# Side-chain chemistry of a nanobody against DinB

The site considered here on the bacterial damage-inducible protein DinB spans helices and loops, with aromatic and aliphatic side chains lying among charged ones. A binder must cover such a surface without stripping water from polar groups for which it offers no partner. All structures and outcomes below are computed, and none is measured.

The target sequence is: MSGRTLFSRMARNNAWANATLLGAVCQLPQAAFDAPRTGFFPSLRLTLGHVWLVDLFYLDALERGGRGRAIFSEETEPETAHALRDLQAAADARLVAYCDRGVPPDATVSVDWRGGPATETVEDVLLHLFQHQVHHRGQAHAMLSGTAVPPPPLDEFFPAFGRAPTAEEYLR

The starting nanobody (VHH) is: QLQLVESGGGLVQAGGSMRLSCAASRNIKIYILGWHRQAPGKQRELVAKIAKKSTYYADSVKGRFTISRDNTKNTVYLQMNSLKVEDTAVYYCAADDMYFPETYWGQGTQVTVSS

Here is the predicted structure of the unmutated complex.
Amino acid sequence: MSGRTLFSRMARNNAWANATLLGAVCQLPQAAFDAPRTGFFPSLRLTLGHVWLVDLFYLDALERGGRGRAIFSEETEPETAHALRDLQAAADARLVAYCDRGVPPDATVSVDWRGGPATETVEDVLLHLFQHQVHHRGQAHAMLSGTAVPPPPLDEFFPAFGRAPTAEEYLR
Amino acid sequence: QLQLVESGGGLVQAGGSMRLSCAASRNIKIYILGWHRQAPGKQRELVAKIAKKSTYYADSVKGRFTISRDNTKNTVYLQMNSLKVEDTAVYYCAADDMYFPETYWGQGTQVTVSS
């Protein structure tokens, strides 16, 4: 644990938070996962599927994979919460592995924006990915309040006091 | 740039029906499409939106209005039934890019419901 970068620590937090949230979402019947709800995206499925697809887009840019925006036409969110949980966990593991390689934060990558590719720092892409994740996890967390499955706490990770027991394996 | 053009507005009697159309200049598949309205002296409010197969409706229009889309014609529709005087407003089509922070608006179409 000692000696990990801030990005390596944030990637582990991200993986834990997604596993925790999607674990709760997986308790829902399919109809509740698909149900119309108040939000920018009108369902849990579209909200959380969007997060996964955007993660693939940024991971591709960080890894210099060259797919860019084609990801949004080639991939689609899975139908079930269980499939999405597994896909999100795989993406989160890729992000942890990327952050653990220690690529300099001021290194640059090309991001295939809608207006055309632009050079971005690795640091700014990672910060944006984490911000985007927290933003939409908050939306999905609020949507769970309208279901029979209570929204799980997503903030008990970094401080030792009150840390969720499930967080411990992500901190090792 | 995505351009949106509304049509189908006009005058209708209370209890009547009307269908609004919004034609987009580009493929609409990657957008969250919506209808908003603004009554005189009021703030613009969301009426309905559609993303892929998922729909949302404001409480004031549930059961009376239906949003739908035709991706092959790049068009989104608002079917308005059981119209009330309170539905009188300028109706705007909106498109939010699902993946990038861009929102596009049409110029609006007037709907007037007379008693």

Numbering is sequential along each chain and follows no antibody scheme. Each variant is made from, and compared with, the best design so far, called the reference.

## E102Q

Binder Glu102, in CDR3, becomes glutamine. Its contacts are unknown because the starting design cannot be placed reliably on DinB. The complex bearing E102Q is predicted to be looser than that of the reference. The variant's placement is also uncertain, so a role for the lost negative charge is only a conjecture.

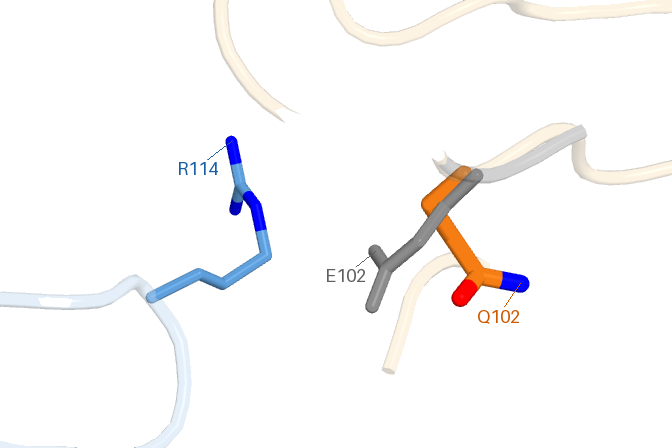
E102Q is shown near target Arg114, with the old side chain in gray, the new one in orange and the target in blue. These views use one predicted model apiece and draw its polar contacts as dashes; a bond that most other predictions lack is treated as absent in the text.

## F100M

Binder Phe100, in CDR3 and likewise without assignable contacts, becomes methionine. In summary, F100M is a predicted setback. No dependable binding geometry emerges, although a flexible thioether may be a poor substitute for a flat, rigid ring.

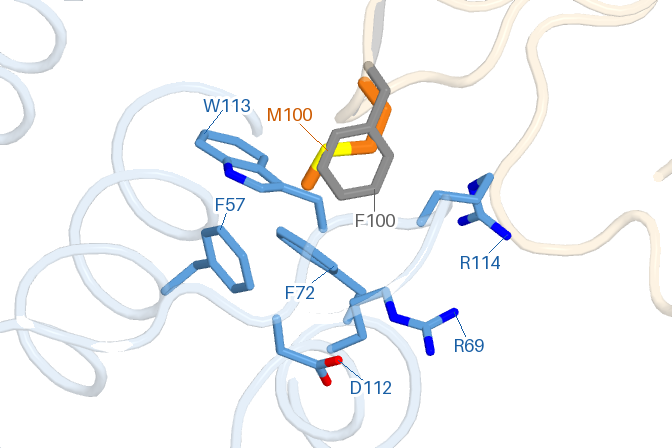
F100M is shown with target Phe57, Arg69, Phe72, Asp112, Trp113 and Arg114.

## Y99L

Here the neighbouring binder residue Tyr99, whose partners are also undefined, becomes leucine. Predicted binding is diminished. The variant has no reliable placement to explain this, and either the ring or its hydroxyl could be missed.

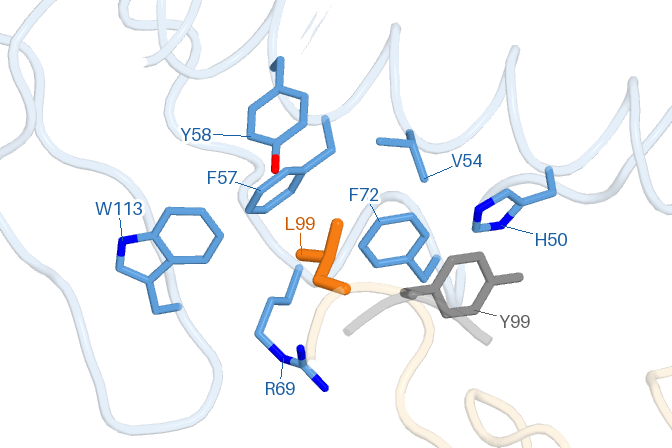
Y99L is shown among target residues including His50, Val54, Phe57 and Phe72.

## I30L

Binder Ile30, in CDR1 and with no established contact, becomes leucine. With I30L, the complex is expected to be far more stable, and this variant becomes the reference. The binder now adopts a well-defined pose, with Leu30 against target Phe72. The two side chains are isomers, so shape is the likely cause: moving the branch away from the backbone may improve the fit against the ring or relax the loop.

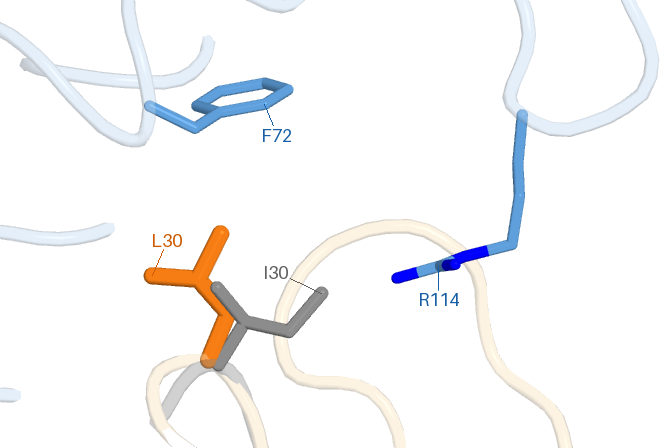
I30L is shown with target Phe72 and Arg114.

## K53S

Binder Lys53, in CDR2, makes no persistent contact with DinB and is shortened to serine. For K53S, predicted binding is much lower. Serine finds no lasting partner either, while the backbone of binder Met98 gains a hydrogen bond to target His50. These contacts do not account for the loss.

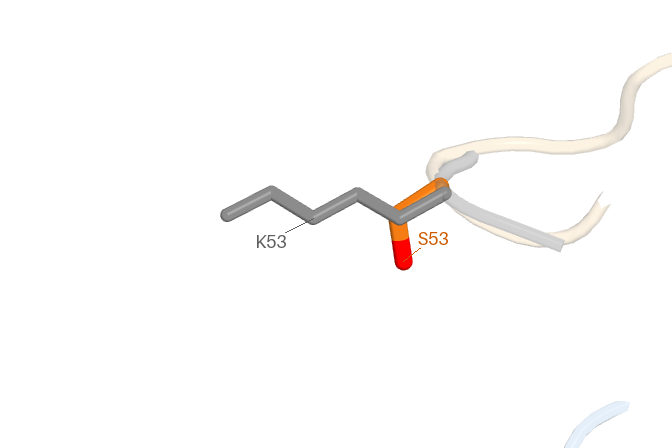
K53S is shown with no target residue near enough to be drawn.

## I32V

Binder Ile32, in CDR1, rests on target Phe40 and Phe41 and is replaced by valine. The resulting complex is predicted to be looser than that of the reference. Valine reaches both rings, but with one carbon fewer it probably fills the space beside them less completely.

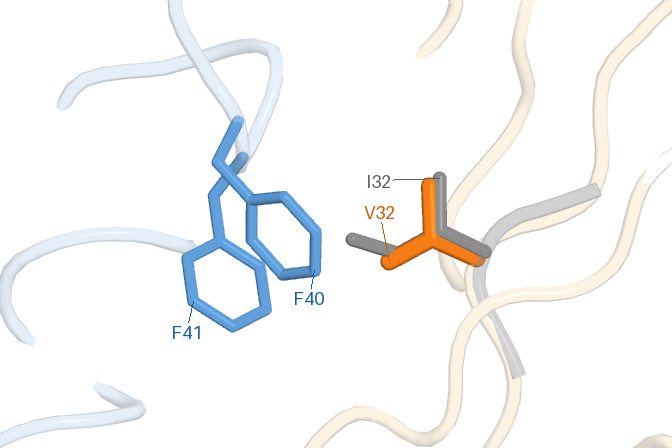
I32V is shown with target Phe40 and Phe41.

## Y31R

Binder Tyr31, in CDR1, only grazes target Arg114 and is exchanged for arginine. Y31R amounts to a large predicted setback. The binder no longer has a well-defined pose. So marginal a contact hardly explains this, and the tyrosine may instead support the binder's own loops.

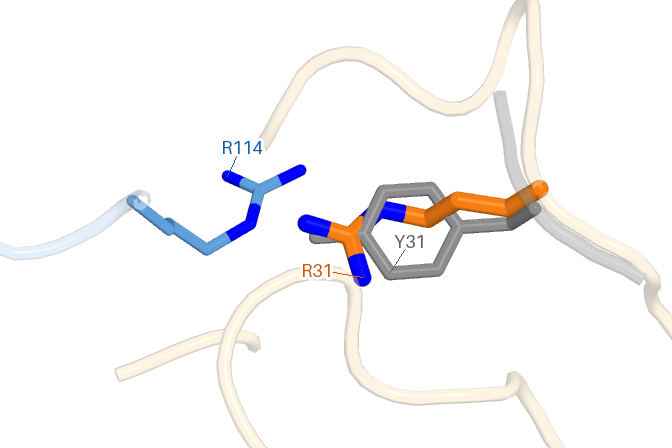
Y31R, laid onto the earlier design's pose, is shown with target Arg114.

## A51R

Here binder Ala51, a CDR2 residue lying against target Pro42, becomes arginine. Modelled binding is greatly diminished. The variant cannot be positioned with confidence, plausibly because a long, charged side chain does not fit where a methyl group sat.

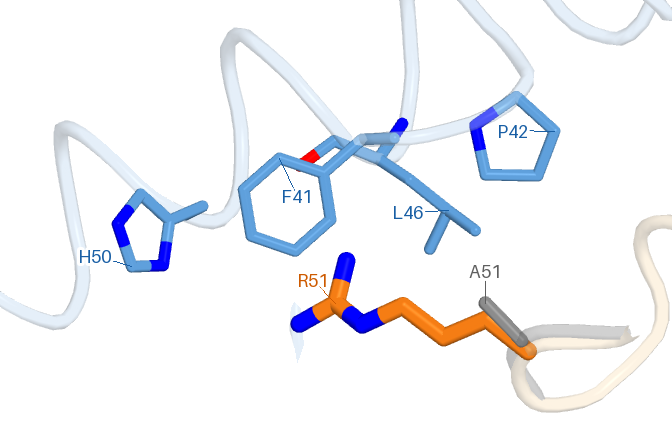
A51R, laid onto the earlier design's pose, is shown with target Phe41, Pro42, Leu46 and His50.

## Y99H

Binder Tyr99, which in the reference contacts the helical target residues His50, Leu53, Val54 and Phe72, becomes histidine. With Y99H, the complex is expected to be far less stable. Its geometry becomes uncertain. Together with the earlier leucine variant, this suggests that the largely nonpolar patch suits a large aromatic side chain better than an aliphatic one or a smaller, more polar ring.

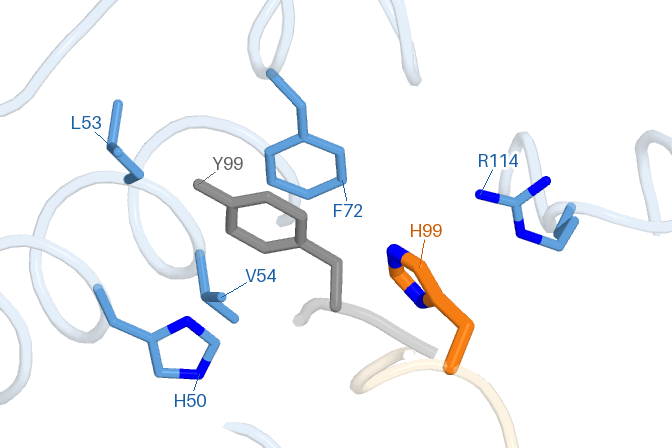
Y99H, laid onto the earlier design's pose, is shown with target His50, Leu53, Val54, Phe72 and Arg114.

## A51M

Binder Ala51, in contact with target Pro42, now becomes methionine. For A51M, computed binding is much lower. Met51 touches target Phe41, Pro42 and Leu46, while binder Met98 loses its packing against Phe41 and gains a backbone hydrogen bond to target His50. As with arginine, bulk is the likely problem, since the new contacts appear to come at a neighbour's expense.

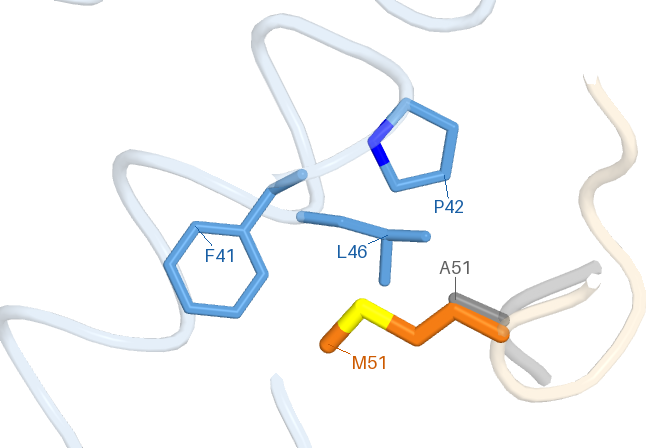
A51M is shown with target Phe41, Pro42 and Leu46.

## Y31L

Binder Tyr31, with its glancing approach to target Arg114, becomes leucine. The complex bearing Y31L is predicted to be far looser than that of the reference. Again no trustworthy pose remains. Charged and nonpolar replacements both fare badly, which points to a structural role for tyrosine that its target contacts do not reveal.

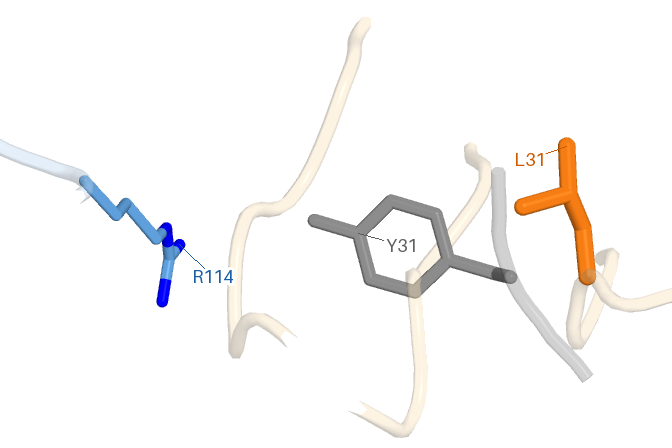
Y31L is shown with target Arg114.

## L30F

Binder Leu30, which lies against target Phe72, is enlarged to phenylalanine. The prediction for L30F is a setback. Phe30 retains that partner and adds target Ser73, but binder Tyr99 loses contact with target Leu53. The ring may disturb the neighbouring packing, so leucine seems better shaped for this position than either phenylalanine or isoleucine.

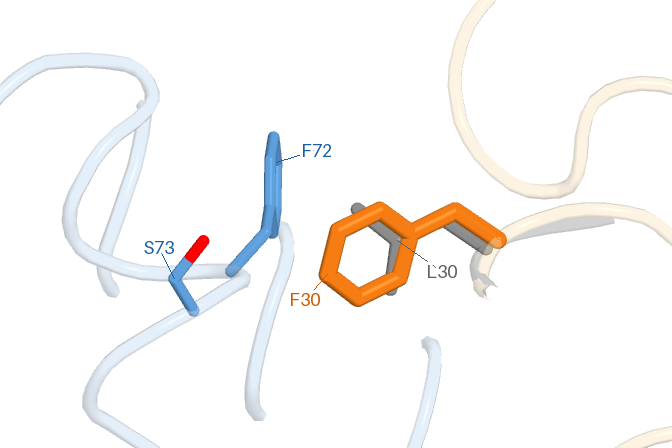
L30F is shown with target Phe72 and Ser73.

## Y56L

Here binder Tyr56, a CDR2 residue that leans on target Arg37 and hydrogen-bonds to Thr38, becomes leucine. Predicted binding is enhanced, and Y56L joins I30L in the reference. Leu56 gives up the hydrogen bond and settles against target Pro36. A compact aliphatic group may suit the proline ring, and an exposed hydrogen bond is often worth little because water competes for it.

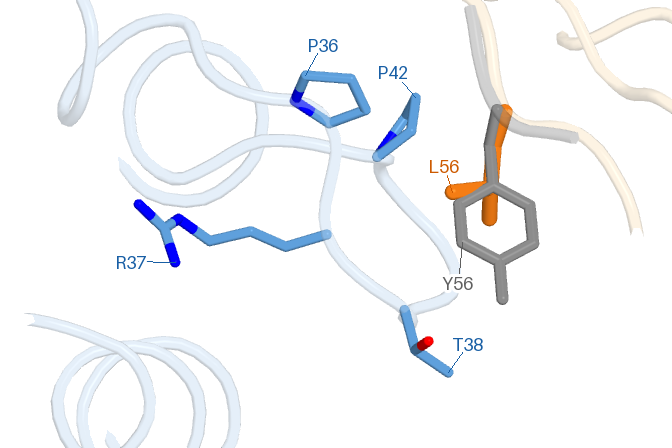
Y56L is shown with target Pro36, Arg37, Thr38 and Pro42.

## A51M in the I30L/Y56L background

Binder Ala51 still touches target Pro42 in the new reference and is again replaced by methionine. If the binder acquires A51M, the complex is expected to be less stable. Met51 reaches target Phe41, Pro42 and Leu46, and binder Ser54 gains contact with Pro42, but binder Met98 once more loses target Phe41. The recurrence supports the inference that a large residue here displaces useful packing.

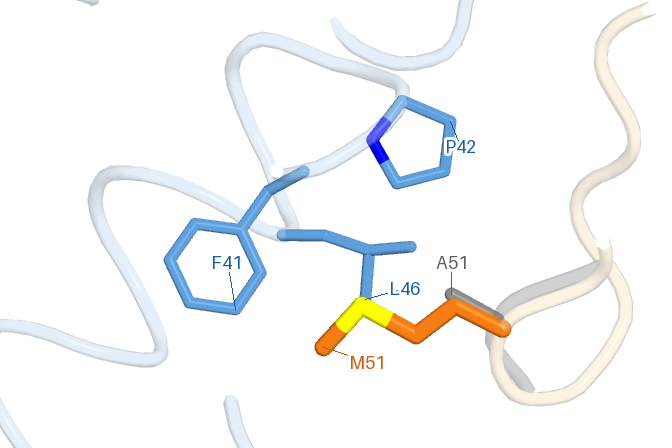
A51M is shown beside target Phe41, Pro42 and Leu46.

## S54T

Binder Ser54, in CDR2, only brushes target Asp34, Pro42, Ser43 and Leu46, and is changed to threonine. For S54T, predicted binding is higher, and the mutation is carried forward. Thr54 sits against target Pro36 and Pro42, and binder Leu56 now also reaches Pro42. The added methyl group probably helps form a continuous nonpolar surface over the two prolines while the hydroxyl is retained.

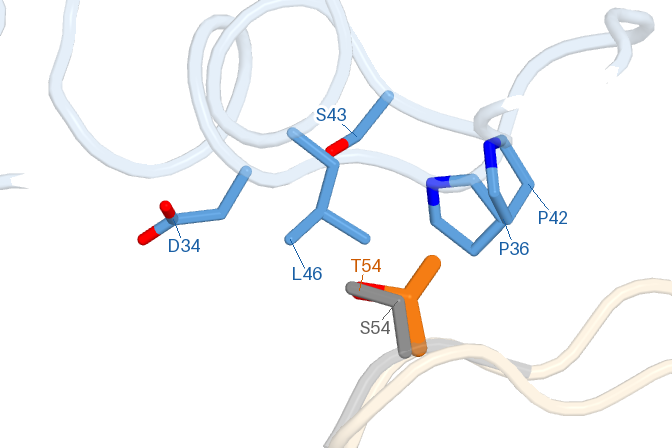
S54T is shown with target Asp34, Pro36, Pro42, Ser43 and Leu46.

## F100W

Binder Phe100 nestles among target Phe57, Arg69, Phe72, Trp113 and Arg114, with a backbone hydrogen bond to Arg114, and becomes tryptophan. The complex bearing F100W is predicted to be about as tight as that of the reference, which is retained. Trp100 contacts the same residues but lacks the hydrogen bond. The pocket seems to accept either aromatic side chain, with any benefit of the larger ring perhaps offset by the lost bond.

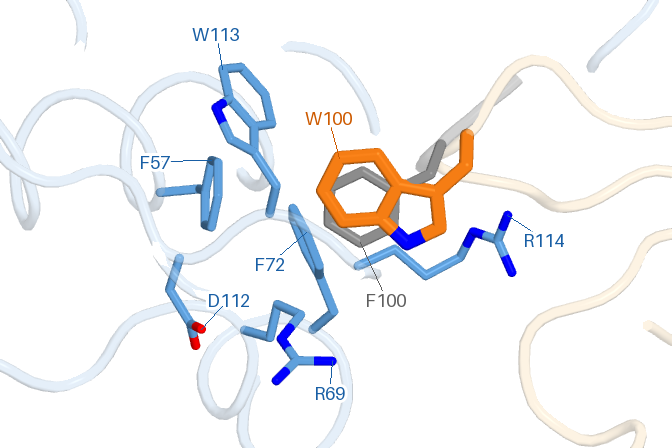
F100W is shown with target Phe57, Arg69, Phe72, Asp112, Trp113 and Arg114.

## I30L/S54T/Y56L

The best design of the series carries I30L/S54T/Y56L. It has a confidently modelled interface and is predicted to bind far better than the starting nanobody.

Its sequence is: QLQLVESGGGLVQAGGSMRLSCAASRNIKLYILGWHRQAPGKQRELVAKIAKKTTLYADSVKGRFTISRDNTKNTVYLQMNSLKVEDTAVYYCAADDMYFPETYWGQGTQVTVSS

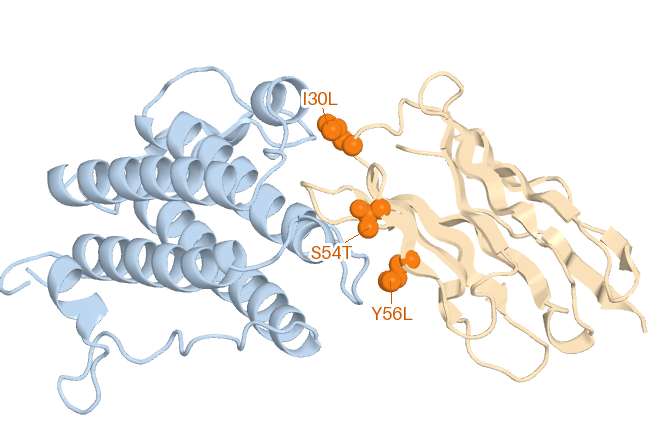
The whole complex is shown with DinB in pale blue, the binder in pale orange and the side chains of I30L/S54T/Y56L as orange spheres.

On the helical part of the site, the predictions favor leucine at binder position 30, tyrosine at 99 and phenylalanine or tryptophan at 100, all converging on target Phe72. Along the target loop from Pro36 to Pro42, they favor closely fitted side chains on the binder: Ile32 against the phenylalanines, and Ala51, Thr54 and Leu56 around the prolines. Binder Asp96 and Met98 add packing against target Phe40 and Phe41, respectively.

Polar contacts complete the modelled interface. Binder Asp97 and Glu102 form salt bridges with target Arg114, binder Lys52 pairs with target Glu77 and hydrogen-bonds to Thr76, and binder Lys49 bonds to the target backbone at Gly39 and Phe40. Of these binder positions only 102 is varied, and there the acid is preferred to the amide in the starting background.

The predictions argue against bulk at binder position 51, isoleucine or phenylalanine at 30, a shorter chain at 32, and replacement of the large rings at 99 and 100 by smaller or nonaromatic groups. They also favor keeping binder Tyr31 and Lys53, although neither makes substantial contact with DinB.